The target is a TrkA-C domain-containing protein from Prevotellaceae, and the sequence shown may be just one domain of it.

Target sequence: MSSSWFIVLGEMSVLFICLYWYLQHNHERKFAVVIEHDSIEGLTLGKVEELISRRFVVREIRLADSSNCIVHPDDDTVLHHGDHLLIQARPHEIEPIIAFLGQRENTTK

The binder is a nanobody (VHH), with residues numbered sequentially rather than by an antibody scheme.

Starting sequence: QVQLQESGGGLVQPGGSLRLSCAASGTTISRNIMGWYRQAPGKERELVASINSNGVAVYAESVEGRFTISRDNVKNTLYLQMNSLKPEDTAMYYCRDFPTDSWGQGTQVTVSS

The two are predicted to dock like this:
Amino acid sequence: MSSSWFIVLGEMSVLFICLYWYLQHNHERKFAVVIEHDSIEGLTLGKVEELISRRFVVREIRLADSSNCIVHPDDDTVLHHGDHLLIQARPHEIEPIIAFLGQRENTTK
Amino acid sequence: QVQLQESGGGLVQPGGSLRLSCAASGTTISRNIMGWYRQAPGKERELVASINSNGVAVYAESVEGRFTISRDNVKNTLYLQMNSLKPEDTAMYYCRDFPTDSWGQGTQVTVSS
Repeated sequence: MSSSWFIVLGEMSVLFICLYWYLQHNHERKFAVVIEHDSIEGLTLGKVEELISRRFVVREIRLADSSNCIVHPDDDTVLHHGDHLLIQARPHEIEPIIAFLGQRENTTK
Repeated sequence: QVQLQESGGGLVQPGGSLRLSCAASGTTISRNIMGWYRQAPGKERELVASINSNGVAVYAESVEGRFTISRDNVKNTLYLQMNSLKPEDTAMYYCRDFPTDSWGQGTQVTVSS
């Protein structure tokens, strides 16, 4: 009787530990996107964040001229076609963000 | 002069469906980012869905999988298909033309048994 309860409690603890590790591994990821949609041209970063309505952070913007990088851009930063955004977001939000803004930066094989 | 007119709201039971329409004039919505917002009594207006010029849509987490934004470029009309409606979806729904920051007058959606 009592030993089966210890086995059940042990199994519950293992499940809790597995859930804890799963949650720790669902942390935000960095990815890069290139602005390619005409409707994004000329919008500020703050307006784009409103339109996507998801939690993400734009860490850096590499300007289309490729010589300059804005680290921790503010909401007033204007986005242009060809800009490369380094974004940090949760894994399940990555694809919608990329699709809305442009193309994933990793097609140079 | 941009004019947006919402329609299609109404009273529906939980689990039901509605399709909202937003007829636009004075702008060509096919080239614009467009959005649907909602405002429940005593709450701030919130984005429900947006669609870019390429037809790519983004949704609020609370409606993802239940609502679908679309448009008909020939009719210059924006749509919101709302399925599996819940009482918490009760709100006034507004369409927005993002480039001109124009809003419609809204259409009421009420979900109650």

The target's site combines helical residues, including S39, K47, E50, L51, I52 and F100, with the loop residues H37, L43, S53 and R54. All structures and outcomes here are computed, not measured, so real binding may differ. Each design makes substitutions in the baseline, the best binder so far, and is compared with it.

## Design 1

Is S50V/Y59H affinity-enhancing, affinity-reducing or neutral?

Result: Neutral, as predicted. In the baseline's CDR2, S50 hydrogen-bonds to the backbone of target L51, and the backbone of Y59 bonds to target R54. Valine has no hydroxyl to offer, but the variant cannot be placed reliably, so contacts do not explain the tie. The baseline stays.

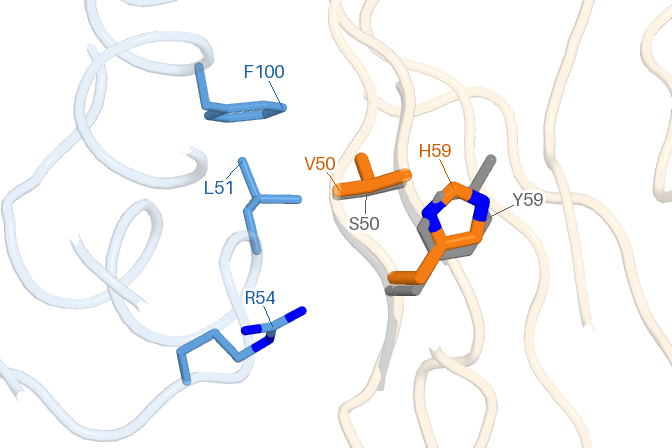
S50V/Y59H near target L51, R54 and F100, with old side chains gray, new ones orange and target residues blue. Only one of the repeated predictions is pictured each time, with dashes for its possible hydrogen bonds; the text follows the consensus of the predictions, so the two can differ.

## Design 2

May I ask whether I33L/S50N is bad news for binding?

Result: Neither good nor bad in the prediction. In CDR1, leucine keeps I33's packing on target L51 and F100 but loses target S39. N50 preserves the bond to target L51's backbone and adds packing on target F100. Binder R31 gains a salt bridge to target D38, while binder Y37 and R96 lose their links to target E50. The trades may cancel, and the baseline stays.

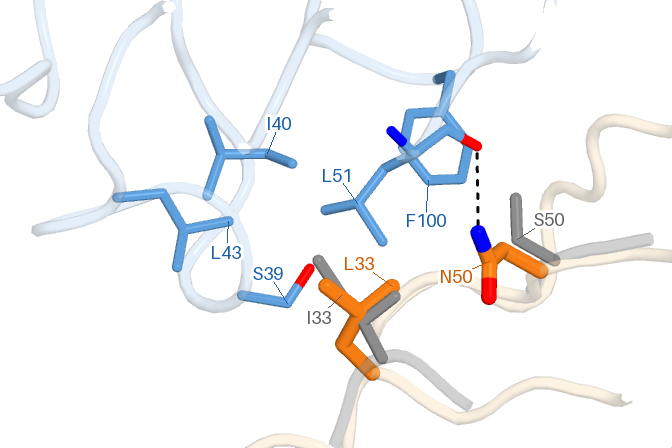
I33L/S50N beside target S39, L51 and F100.

## Design 3

Which bin does I33F/S53E belong in: stronger binder, weaker binder or no change?

Result: Weaker binder, by prediction. Binder I33 packs on target S39, L51 and F100, and binder S53 hydrogen-bonds to target S39. The variant's position is uncertain. Added bulk or a negative charge near target D38 could be responsible, and the pair is dropped.

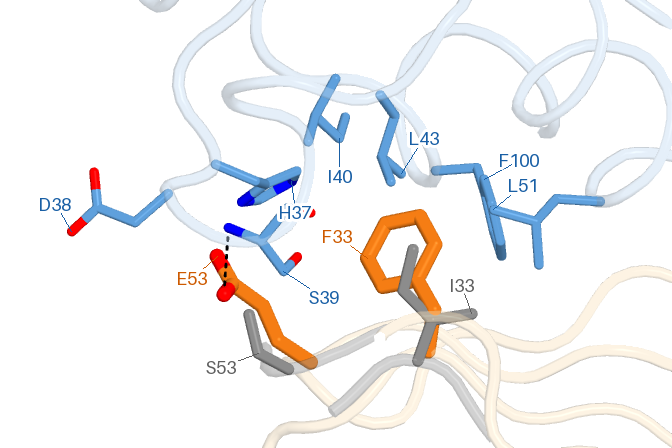
I33F/S53E near target D38, S39, L51 and F100.

## Design 4

Could you tell me whether F98W makes this a weaker binder?

Result: Yes, it is predicted to be weaker. F98, in CDR3, packs on target L51. Tryptophan's larger ring may fit poorly there, though no dependable structure confirms this. The baseline stays.

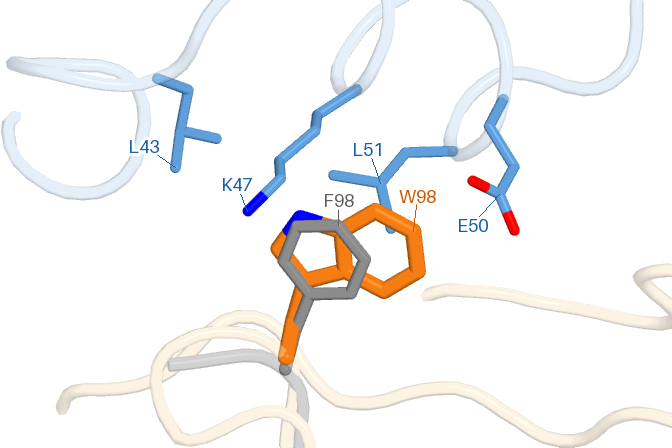
F98W near target L43, K47, E50 and L51.

## Design 5

Is S50Y an upgrade over the baseline?

Result: No, it is a predicted downgrade. The binder's small serine lies close enough to bond to target L51's backbone, and a tyrosine ring plausibly crowds that space. The variant has no reliable placement and is set aside.

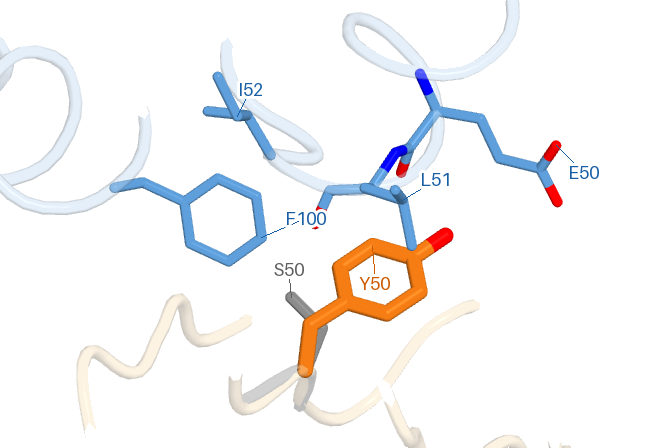
S50Y laid onto the earlier design's pose, near target E50, L51, I52 and F100.

## Design 6

How would you classify I33W/Y59F: affinity-enhancing, affinity-reducing or neutral?

Result: Computed to be neutral. Tryptophan adds considerable bulk where I33 meets target L51 and F100. Binder Y59 bonds to target R54 through its backbone, which phenylalanine could also do. With the arrangement unresolved, however, the tie is no proof that either fits. The baseline stays.

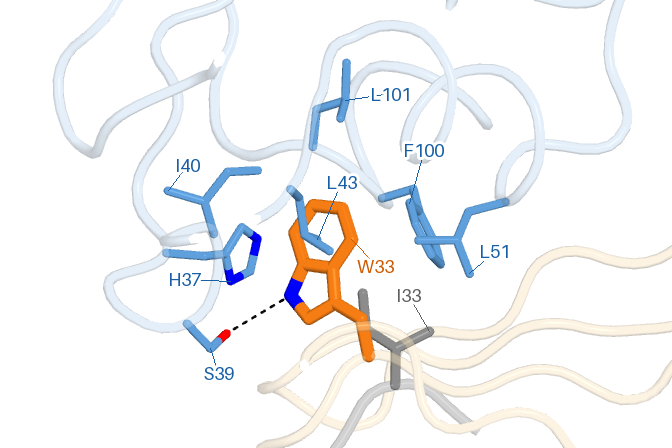
I33W near target S39, L43, L51 and F100.

## Design 7

Is N52L bad news for the binder?

Result: Yes, bad news for predicted binding. N52, in CDR2, packs on target F100 and hydrogen-bonds to its backbone. Leucine is similar in size but lacks the amide, so losing that bond is a likely cause, although the new contacts are uncertain. Asparagine stays.

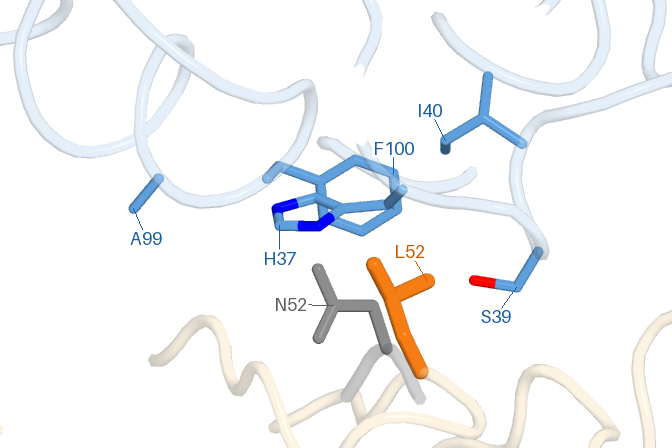
N52L near target A99 and F100.

## Design 8

Where would you sort V58F/P99N: stronger binder, weaker binder or no change?

Result: Stronger binder, as modelled. In CDR2, V58 packs on target I52 and F100. Phenylalanine keeps these and extends to target R54, P96 and I97, covering a largely nonpolar patch. In CDR3, P99 has no lasting contact, whereas asparagine hydrogen-bonds to target S39's backbone. Binder E61 loses its salt bridge to target R90. Either substitution may supply the gain, and both enter the baseline.

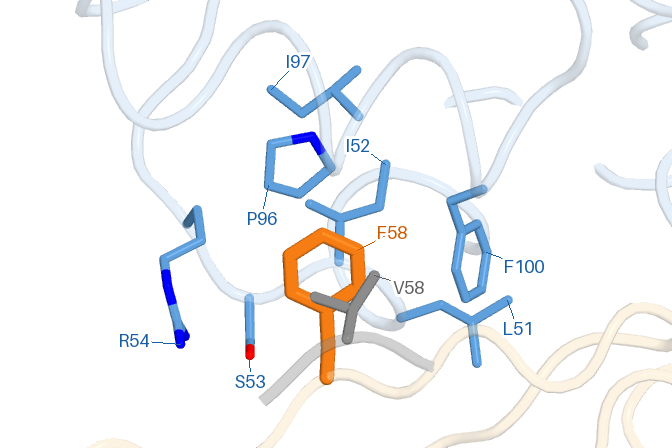
V58F among target I52, R54, P96, I97 and F100.

## Design 9

I wonder, does I33V/N52D weaken binding?

Result: Yes, it is predicted to be far weaker. Valine shortens the side chain that packs on target S39, L51 and F100. Aspartate replaces N52's amide with a charge that cannot donate a hydrogen bond to target F100's backbone. Either could hurt, but there is no trustworthy structure to consult. The baseline stays.

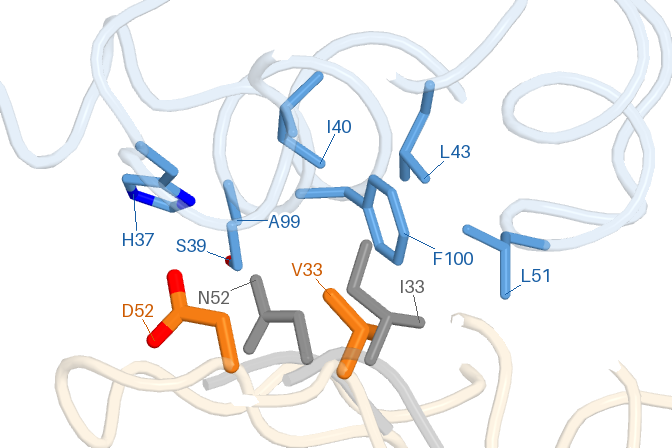
I33V/N52D near target S39, L51, A99 and F100.

## Design 10

Does F98Q count as an upgrade?

Result: Yes, a large predicted upgrade. Glutamine retains the packing on target L51 and adds a hydrogen bond to target K47. Binder L47 now also packs on target E50, and binder S50 on target L51, while binder S53 loses its bond to target S39. A slimmer side chain may let the surfaces settle closer together. F98Q joins the baseline.

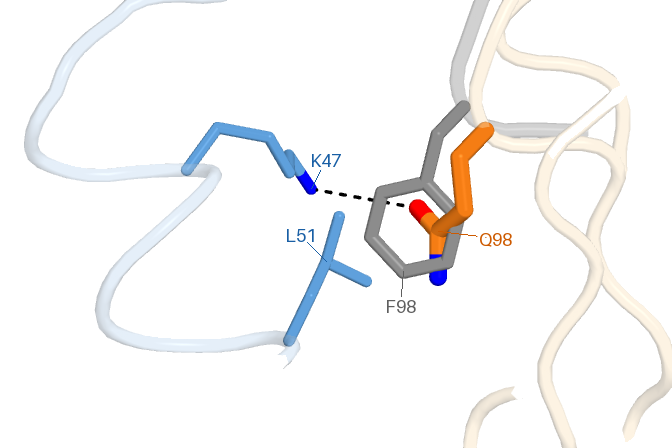
F98Q beside target K47 and L51.

## Design 11

Would you call Q98Y affinity-enhancing, affinity-reducing or neutral?

Result: Strongly affinity-reducing in the prediction. Tyrosine still packs on target L51, but the bond to target K47 disappears, as does binder L47's packing on target E50. Together with the phenylalanine and tryptophan results, this suggests that aromatic rings suit the position poorly. Q98 stays.

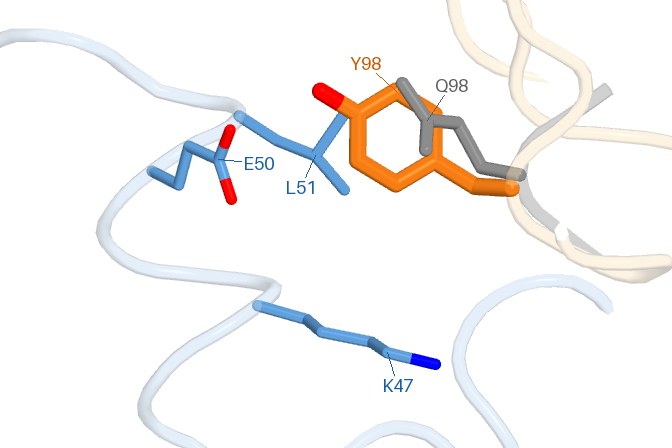
Q98Y beside target K47, E50 and L51.

## Design 12

If I may ask, is I33L/N99Q bad news?

Result: Yes, very bad news for predicted binding. L33 keeps isoleucine's contacts and adds target L43. The longer Q99 rests on target S39 but loses asparagine's bond to its backbone. Binder S53 regains its bond to target S39, and binder E61 and R96 form salt bridges with target R90 and E50, so more contacts need not mean a better design. Since I33L is tolerated alongside S50N, suspicion falls on N99Q, without proof. The baseline stays.

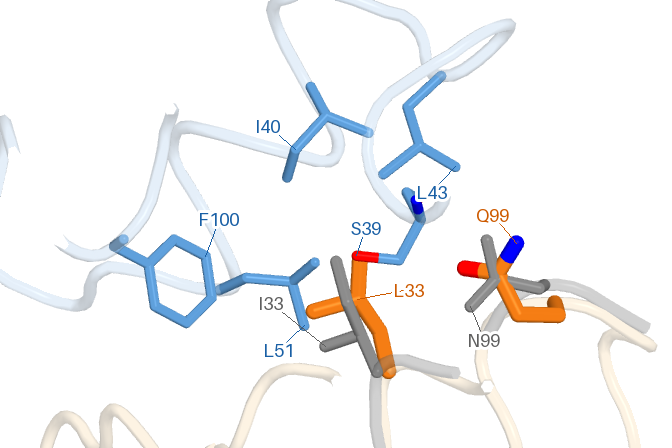
I33L/N99Q near target S39, L43, L51 and F100.

## Design 13

Which bin takes R31L/S50I: stronger binder, weaker binder or no change?

Result: A much weaker binder, as computed. Position 31, in CDR1, only grazes target S39 with either side chain. I50 packs on target L51 and F100 but gives up serine's bond to L51's backbone. Binder Y37 and L47 both lose contact with target E50, though binder S53 regains its bond to target S39. Disruption around position 50 is plausible, but S50V's earlier tie cautions against blaming the missing hydroxyl alone. Neither substitution is kept.

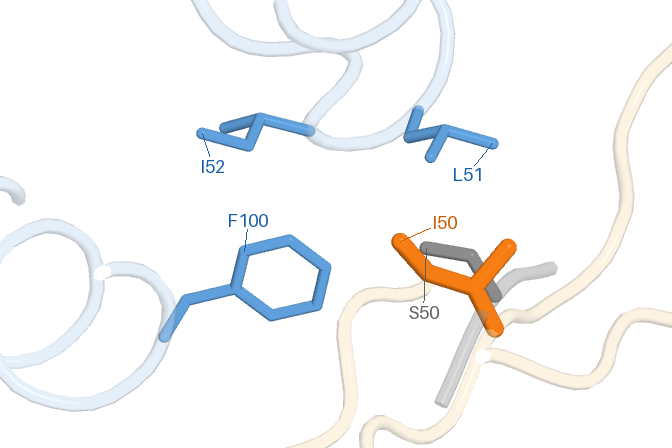
S50I beside target L51, I52 and F100.

## Design 14

Might you tell me whether N32K gives a weaker binder?

Result: Not weaker, just about equivalent in the prediction. Asparagine and lysine alike merely brush target S39 from this CDR1 position, and the new charge finds no partner. The baseline stays.

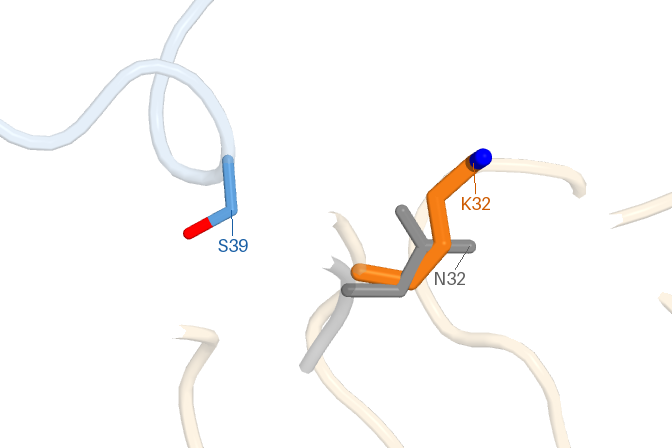
N32K near target S39.

## Design 15

Is N54H/Q98I an upgrade on the baseline?

Result: Yes, it is a predicted upgrade. In CDR2, H54 packs on target H37 in place of asparagine's hydrogen bond. I98 gives up the bond to target K47 but packs on that residue, keeps target L51 and reaches target L43. The leucines and lysine's hydrocarbon stem suit a nonpolar side chain, so the bond appears replaceable. The credit cannot be divided, and both substitutions enter the baseline.

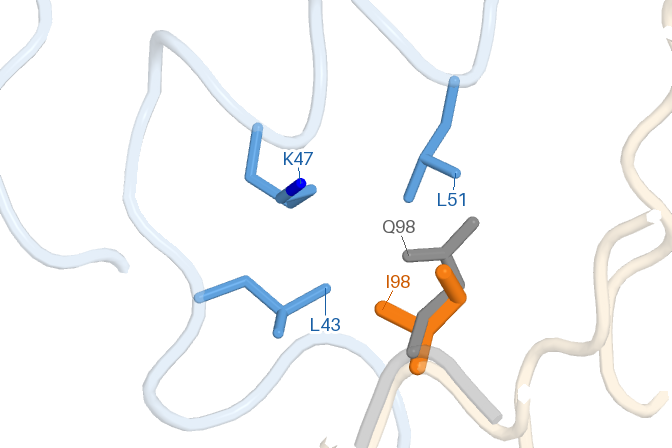
Q98I against target L43, K47 and L51.

## Design 16

Should N32S/I98M be classed as affinity-enhancing, affinity-reducing or neutral?

Result: Affinity-reducing, by prediction. Binder position 32 remains marginal to target S39. M98 keeps target K47 and L51 but misses L43. Binder N99 loses its packing on target S39, while binder S53 regains its bond there. Flexible methionine may fill the space less well than isoleucine, though it is not tested alone. The baseline stays.

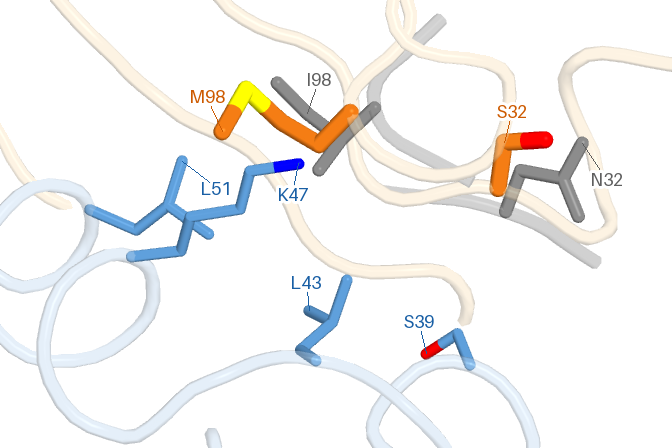
N32S/I98M near target S39, L43, K47 and L51.

## Design 17

Would you say I33V/I98L is bad news for binding?

Result: Yes, bad news in the prediction. V33 keeps target S39 and L51 but falls short of F100. L98 keeps target K47 and L51 but loses L43. Again, binder N99 stops packing on target S39 and binder S53 bonds to it. Shortening one side chain and moving the other's branch probably loosens the packing, and the pair is dropped.

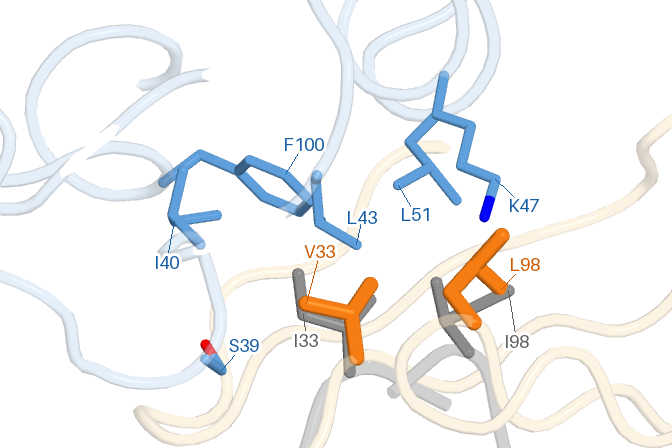
I33V/I98L near target S39, L43, K47, L51 and F100.

## What the target wants

The best overall is design 15, which carries N54H/V58F/F98I/P99N relative to the start. It is predicted to bind far better, and its interface is modelled with confidence.

Final sequence: QVQLQESGGGLVQPGGSLRLSCAASGTTISRNIMGWYRQAPGKERELVASINSHGVAFYAESVEGRFTISRDNVKNTLYLQMNSLKPEDTAMYYCRDINTDSWGQGTQVTVSS

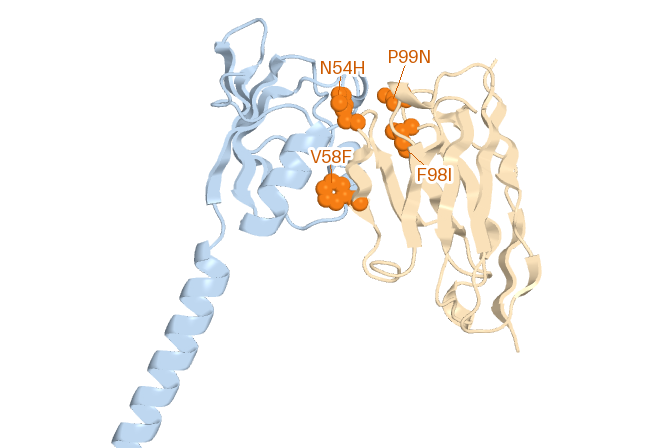
The final complex, with the target pale blue, the binder pale orange and side chains that differ from the start as orange spheres.

The predictions favor nonpolar packing around target L51 and F100. Binder I33 touches both, F58 spreads over target I52, R54, P96, I97 and F100, and I98 meets target L43, K47 and L51. Position 98 gives the clearest evidence: glutamine does far better than phenylalanine or tyrosine, and isoleucine, paired with H54 against target H37, does better still.

They also favor compact polar side chains that reach the target's backbone: binder S50 to target L51, N52 to target A99 and F100, and N99 to target S39. Binder Y37, L47, V56, Y59 and E64 support the modelled interface at target E50, L51, A99, F100 and R54, though most of these are never varied.

The predictions argue against aromatic rings at binder position 98, tyrosine at 50 and leucine at 52. Less certainly, because they appear only in pairs, they discourage V33, I50, D52, M98, L98 and Q99. Binder position 32 seems to offer little, and extra salt bridges are no guarantee of stronger predicted binding.